Nanobody binding to a PadR-domain transcription regulator

The nanobody covers a surface made of a helix end, the adjoining β-strands and the start of the next helix on its target, a PadR N-terminal domain-containing transcription regulator from the Terrabacteria group. All structures and effects on binding described here come from calculation, not experiment.

Target sequence: MRDNVSGGALTETSLLVLLSVYEELHGYGIKLFIEEKTKGRVVLGMGTLYGAIKNLSKKGWIAESSREDGKINYIITEEGKEQVNNEKIRLKRLQNLIDEIGGESNDKN

Starting nanobody: EVQLVESGGGLVQAGGSLRLSCVASGIIVEDSQLAWYRQPPGNERDWVATIVRRSTVYADSVKGRFTVSRDNAKNTLYLQMNSLEPEDTATYYCWDLDNEIWGQGTLVTVSS

Predicted structure:
């Protein structure tokens, strides 16, 4: 069980949404944040974005932080920040493995 | 039908404490995304706190002074308010995010 943690990886979409709400943002603001930070590489449709927000909310990784005039703002929770940190560690490990197999010379241990 | 009923409001002196209750029917509080909002006299509703699963988030103005909790057996959401200030004077509302239902509100008045 411990060595077989299932579902440990975040999708790119989930990670980007979590990163976008370290400060409070509404749904369209999240879309624009992601477009800007990825320099246009990731452009989410509103359906995909809404689905991601709903899923992350159900997990307790983001939460509604205000509601006014039809706009819902979201903020990352402490559990959400833990998940971002876990993903950071996972990605570093994968990067190291890629370097080991795909490009490291024998002059490294 | 979904119904939320707040109670526990009243008059309290600055520095005091008060616990609000939100009793739910038609939903299961444990499985729900619920929030507390407040409306100061003459102002718009302000977000206070949200609870989802085991996570809670608080507005900066109440962080460290207010605590949200559940009693699943009583299907009730609580707001424990400590170190109350006159600026906390408001009608407090329980909000069900998924069904978009407000409670009727309970008035809290904090005197200097």
């Amino acid at each position: 069980m411990r060595d077989n943690v299932s579902g440990g990886a975040l999708t790119e979409t989930s990670l980007l949404v979590l990163l976008s709400v370290y400060e409070e943002l509404h749904g369209y603001g999240i879309k624009l944040f992601i477009e800007e930070k990825t320099k246009g590489r990731v452009v989410l449709g509103m359906g995909t974005l809404y689905g991601a927000i709903k899923n992350l909310s159900k997990k307790g990784w983001i939460a509604e932080s205000s509601r006014e005039d039809g706009k819902i703002n979201y903020i990352i929770t402490e559990e959400g920040k833990e998940q971002v940190n876990n993903e950071k560690i996972r990605l570093k490990r994968l990067q190291n493995l890629i370097d080991e197999i795909g490009g490291e010379s024998n002059d490294k241990n | 039908e979904v119904q939320l009923v707040e109670s526990g409001g009243g008059l309290v002196q600055a520095g005091g404490s008060l616990r609000l209750s939100c009793v739910a029917s038609g939903i299961i509080v444990e499985d729900s995304q619920l929030a507390w909002y407040r409306q100061p006299p003459g102002n718009e509703r302000d977000w206070v706190a949200t609870i989802v699963r085991r996570s809670t988030v608080y507005a900066d103005s109440v962080k460290g002074r207010f605590t949200v909790s559940r009693d699943n057996a009583k299907n009730t959401l609580y707001l424990q308010m400590n170190s109350l200030e006159p600026e906390d004077t408001a009608t407090y509302y329980c909000w069900d995010l998924d069904n978009e239902i407000w409670g009727q509100g309970t008035l809290v008045t904090v005197s200097s």

Numbering runs sequentially along each chain, without an antibody scheme. At the start, the binder's framework residues Y37 and W47 lie against target residues E64 to R67, CDR2 reaches from G60 and A63 to E79, and CDR3 touches E64 and R67. Every edit is in the binder and is made on the reference, the best design so far.

Design 1. S55M gives a predicted loss. In CDR2, the binder's S55 rests against target T77 and hydrogen-bonds to E79. Methionine is longer and lacks the hydroxyl, so it may suit this polar spot poorly, although the variant has no reliable pose to confirm that.

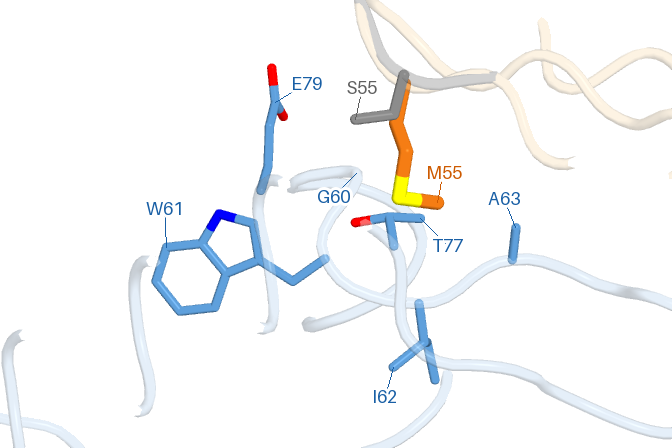
S55M overlaid on the reference pose near target T77 and E79, with the old side chain gray, the new one orange and target residues blue. Dashes in these pictures mark polar contacts in a single prediction; only those that persist from model to model count as bonds in the text.

Design 2. V52F/R54H/S55D is computed to be unfavorable. In the reference, the binder's V52 sits on target G60, R54 grazes E79, and S55 bonds to E79. The variant cannot be placed with confidence, and the effects of the three CDR2 edits cannot be separated.

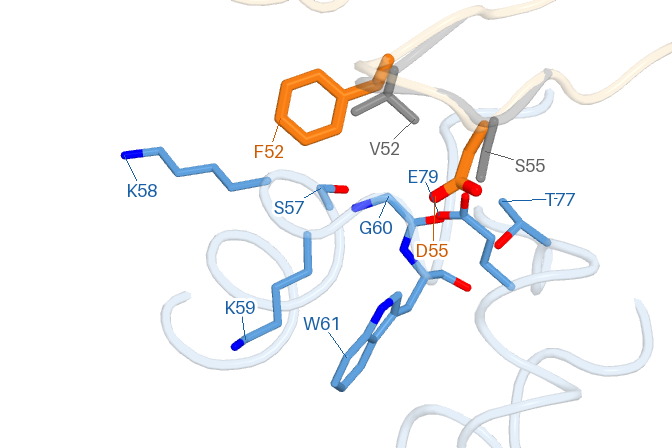
V52F and S55D overlaid on the reference pose near target G60, T77 and E79.

Design 3. With T50Y/W95L, predicted affinity decreases. The binder's T50 in CDR2 contacts target A63 and hydrogen-bonds to the E64 backbone, while W95 in CDR3 leans on R67. Tyrosine may be too bulky beside the strand, but the pose is uncertain and either edit could be responsible.

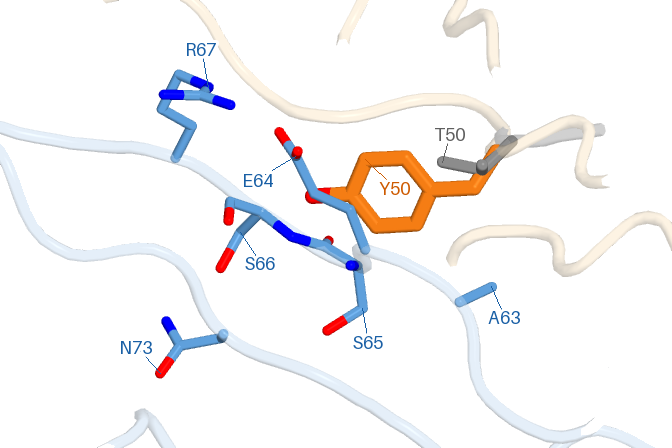
T50Y overlaid on the reference pose near target A63, E64 and S65.

Design 4. D98L brings a large predicted gain. The binder's D98 in CDR3 makes no lasting contact, whereas leucine packs against target K58, plausibly using the hydrocarbon part of the lysine. The interface also adjusts: Q33 in CDR1 gains hydrogen bonds to the backbone of target S57 and I62 and a contact with A63, while CDR2 gives up contacts with K59, A63 and T77. This design becomes the reference.

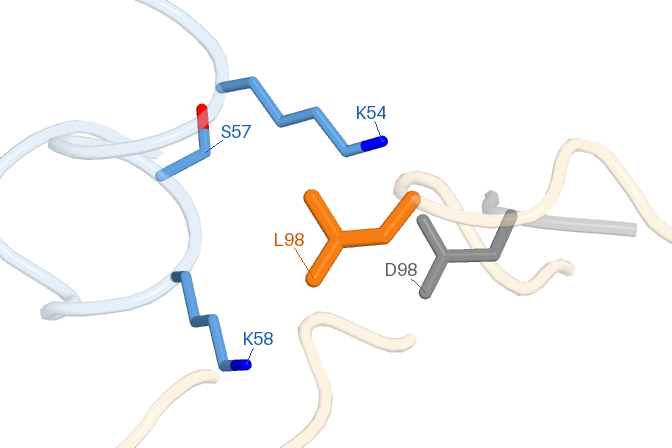
D98L beside target K54, S57 and K58.

Design 5. R54K/W95L/L97A is predicted to boost binding. The binder's K54 keeps the packing and backbone hydrogen bond that arginine has with target E79, but not the salt bridge. L95 trades tryptophan's hydrogen bond to E64 for packing on R67, and A97 only brushes the target where leucine contacts E64 and I72. Meanwhile, binder Y37 shifts its hydrogen bond to the backbone of target R67, W47 bonds to the E64 backbone, and T50 regains A63. Smaller CDR3 side chains may let the strand seat better, though no edit is isolated. All three pass into the reference.

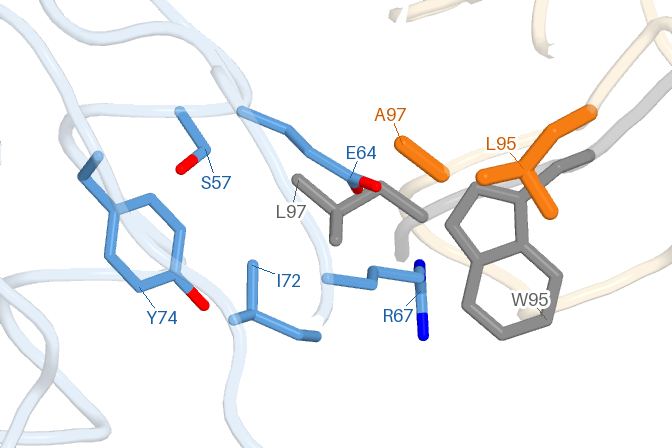
L97A and W95L near target E64, R67 and I72.

Design 6. T50I/K54D/L98M is strongly disfavored by the calculation, and no dependable pose emerges. Isoleucine removes the binder's hydroxyl beside the target's E64 backbone, aspartate brings negative charge toward E79, and methionine replaces the leucine on K58. Any of these could contribute.

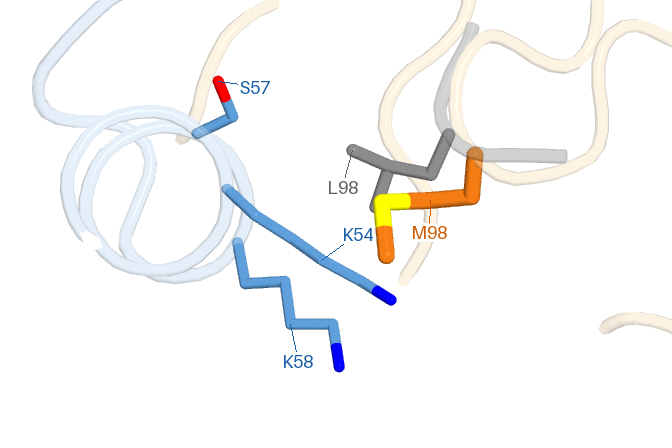
L98M overlaid on the reference pose near target K54, S57 and K58.

Design 7. V52D causes a large predicted loss. The binder's valine covers target G60, which has no side chain to pair with a charge. Burying a carboxylate there is probably costly, but the variant's placement is too uncertain to show it.

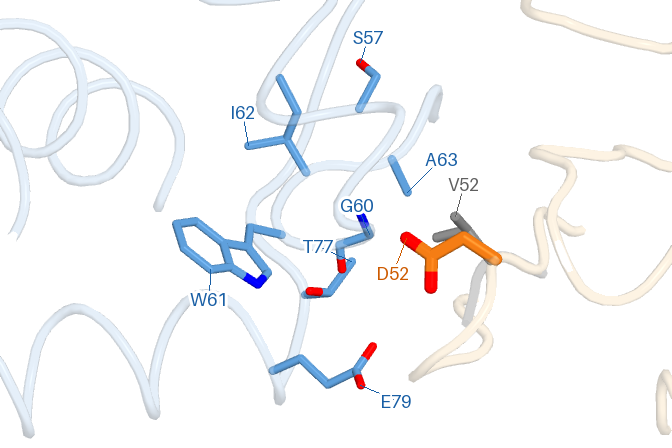
V52D overlaid on the reference pose near target G60, I62 and A63.

Design 8. Predicted affinity decreases sharply with A97F. Where the binder's alanine hardly meets the target, phenylalanine reaches S57, E64, I72 and Y74, yet binder E100 loses its packing against R67. The ring may push CDR3 out of its preferred position, so a wider footprint need not help.

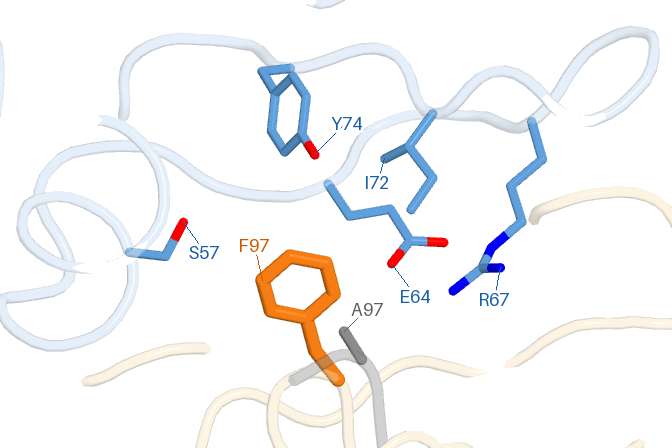
A97F among target S57, E64, I72 and Y74.

Design 9. V57F is computed to be highly unfavorable. The binder's CDR2 valine touches target I75, and phenylalanine adds A63 and T77. However, binder W47 shifts its backbone hydrogen bond from target E64 to S65, Y37 stops packing on E64, and T50 leaves A63. Despite new CDR2 contacts at E78 and E79, the ring appears to disturb the fit along the strand.

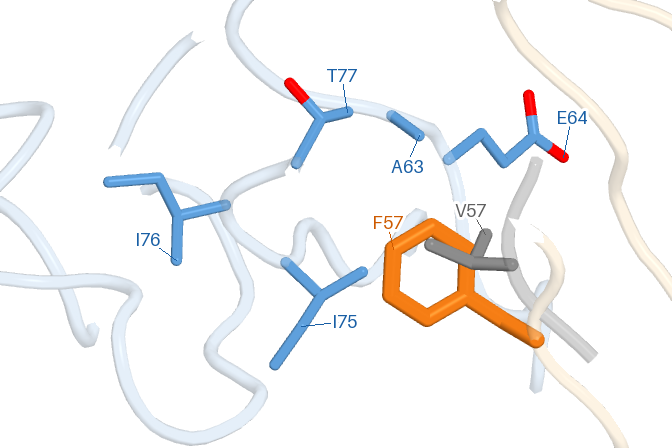
V57F against target A63, I75 and T77.

Design 10. S55D/E100D is favored by the calculation. The binder's D55 hydrogen-bonds to target T77 and to the backbone of E78 and E79. Aspartate often caps the start of a helix this way, which may offset the like charge of nearby E79. Binder R53 now forms a salt bridge with E79 as K54 withdraws, and A97 settles against E64. In CDR3, the shorter D100 keeps the salt bridge to target R67 but sheds the packing. The credit cannot be divided, and both edits join the reference. Since design 2 also contains S55D, its loss may stem from its other edits or its different background.

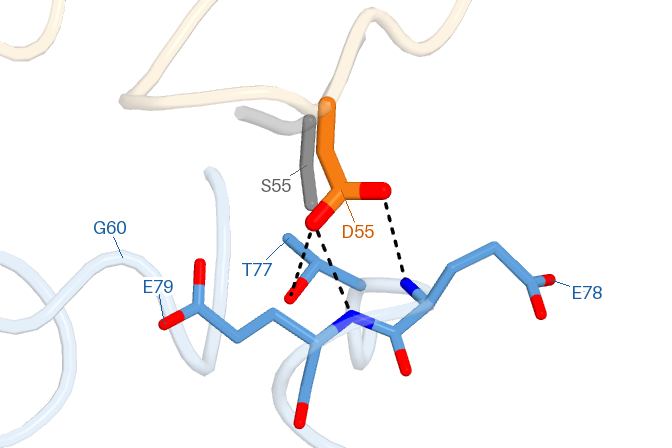
S55D beside target T77, E78 and E79.

Design 11. Q33A/R53F/L95D is predicted to diminish binding greatly. The edits remove the binder side chain that bonds to the backbone of target S57, I62 and E64, abolish the salt bridge to E79, and put an acid near E64. Each is a plausible cost, and the resulting pose is unreliable.

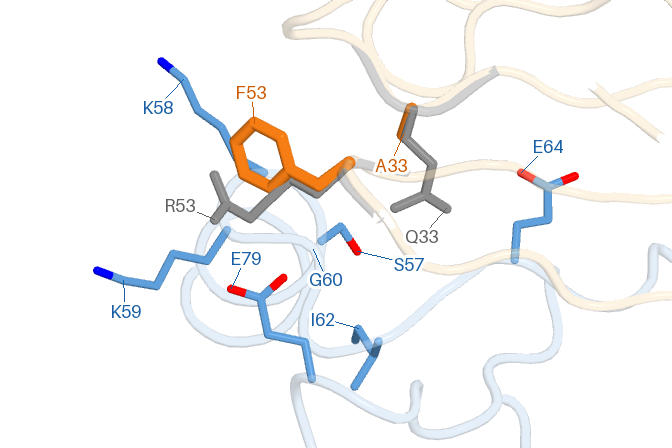
Q33A and R53F overlaid on the reference pose near target S57, I62, E64 and E79.

Design 12. T50M/D55N yields a large predicted loss. Methionine lacks the hydroxyl that binder T50 offers the target's E64 backbone, and neutral asparagine may cap the helix at E78 and E79 less well than aspartate. With no trustworthy pose, both explanations remain tentative.

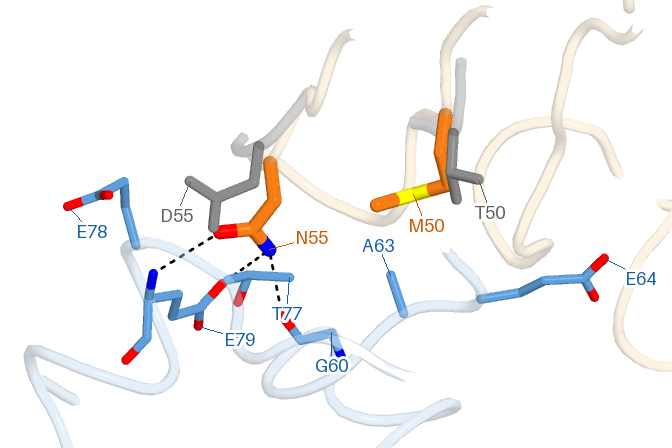
D55N and T50M near target A63, E64, T77 and E79.

Design 13. L95D alone is computed to be very unfavorable. The binder's leucine makes only glancing contact with target E64 and R67. Aspartate gains a salt bridge to R67 but sits close to E64, while binder D55 loses its hydrogen bond to T77 and A97 comes off E64. Repulsion and the cost of burying charge probably outweigh the new pairing. This edit could account for much of the loss in design 11.

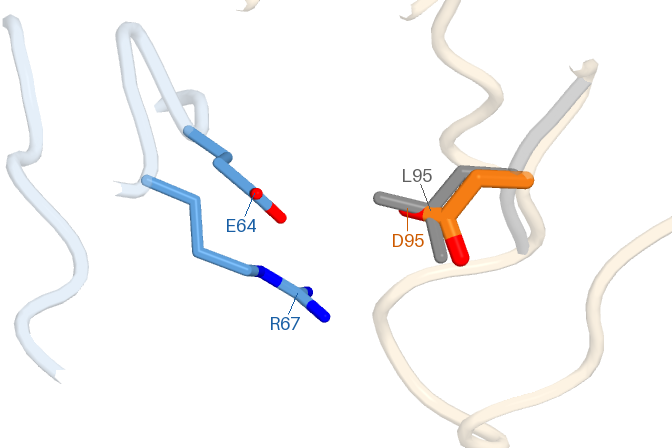
L95D near target E64 and R67.

Design 14. For D55S/L95W/L98D, predicted affinity decreases steeply. These edits restore three starting residues, giving up the binder's aspartate at target T77 to E79 and its leucine on S57 and K58, and returning bulk near R67. No clear pose results. The loss agrees with the earlier gains but does not rank the three positions.

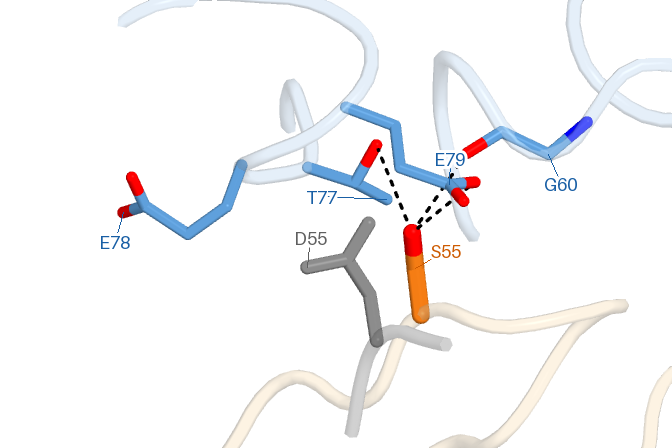
D55S near target T77, E78 and E79.

Design 15. V52L is disfavored by the calculation. Leucine keeps the contact with target G60 and extends to A63 and T77. Binder R53 loses its salt bridge to E79, which K54 now merely touches, and V57 comes off I75. Even one extra carbon seems enough to displace CDR2.

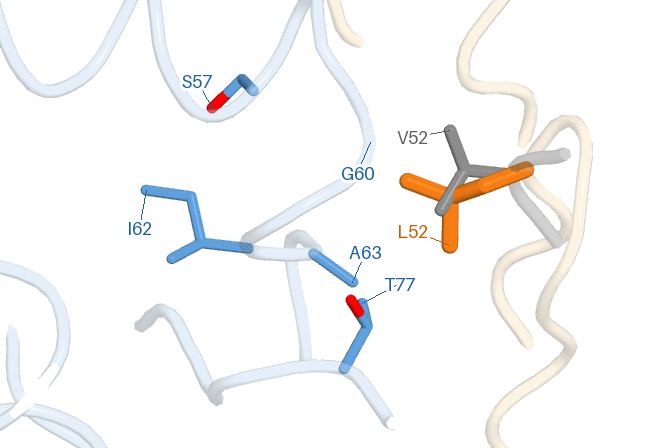
V52L against target G60, A63 and T77.

Design 16. A97N/L98G is predicted to diminish binding markedly. The binder's N97 adds a hydrogen bond to target E64, but G98 cannot pack against S57 and K58, and both Y37 and W47 lose their hydrogen bonds to E64. Removing the leucine is a likely cause given design 4, although asparagine may also disturb the framework contacts.

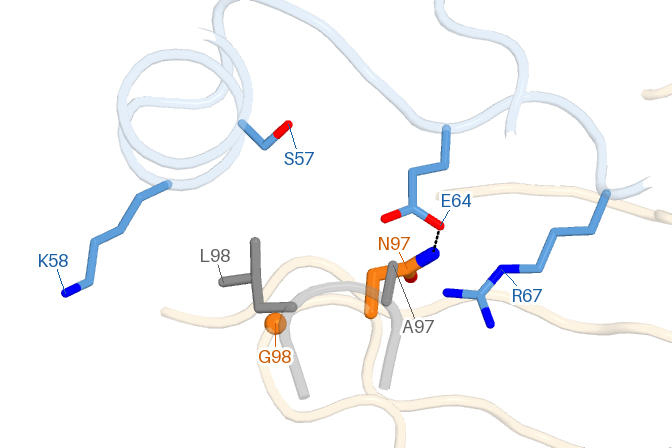
A97N and L98G near target S57, K58 and E64.

Design 17. L98I/D100N leaves predicted affinity essentially unchanged. The binder's I98 covers target S57 and K58 as leucine does, and N100 replaces the salt bridge to R67 with a hydrogen bond. Both appear tolerated, unless their effects cancel. The reference stays as it is.

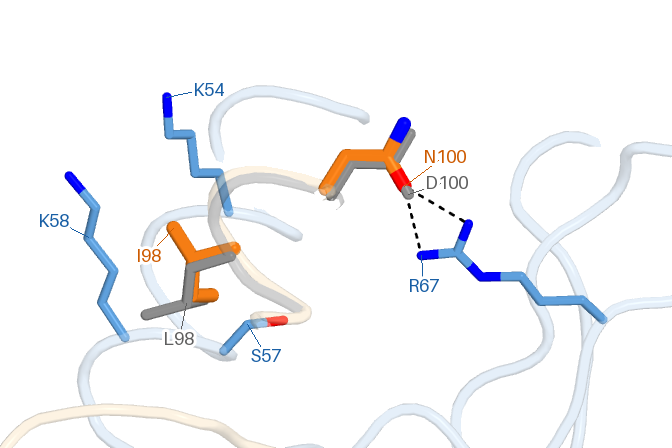
L98I and D100N near target S57, K58 and R67.

The best design overall is design 10, which carries R54K/S55D/W95L/L97A/D98L/E100D. It has a confidently modelled interface and a large predicted gain over the start.

Final nanobody: EVQLVESGGGLVQAGGSLRLSCVASGIIVEDSQLAWYRQPPGNERDWVATIVRKDTVYADSVKGRFTVSRDNAKNTLYLQMNSLEPEDTATYYCLDALNDIWGQGTLVTVSS

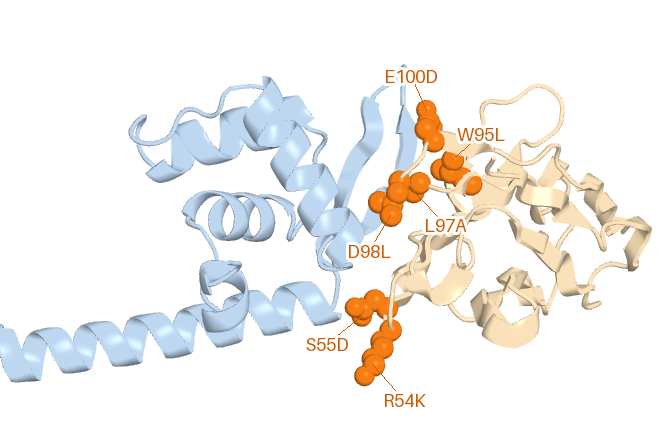
The final complex, with the target pale blue, the binder pale orange and the side chains that differ from the start shown as orange spheres.

The predictions favor a branched aliphatic side chain at binder position 98, against target S57 and K58. Leucine gives the only gain traced to a single edit, and isoleucine appears to serve as well. Along the target strand, the calculation favors designs that keep the hydrogen bonds of binder Q33, Y37, W47 and T50, most of them to backbone atoms around E64. Every design replacing T50 is a predicted loss, though each includes other edits.

At target T77 to E79, the favored arrangement is a short hydrogen-bond acceptor, binder D55, with R53 pairing with E79. Target R67 takes a polar partner at binder position 100, apparently with or without a charge, and packing from framework W102.

Elsewhere the predictions favor compact, nonpolar binder residues: valine at 52 and 57, alanine at 97 and leucine at 95. They argue against acids at 52 or 95, extra bulk at 52, and aromatic rings at 57 or 97, where added contacts come at the expense of existing ones.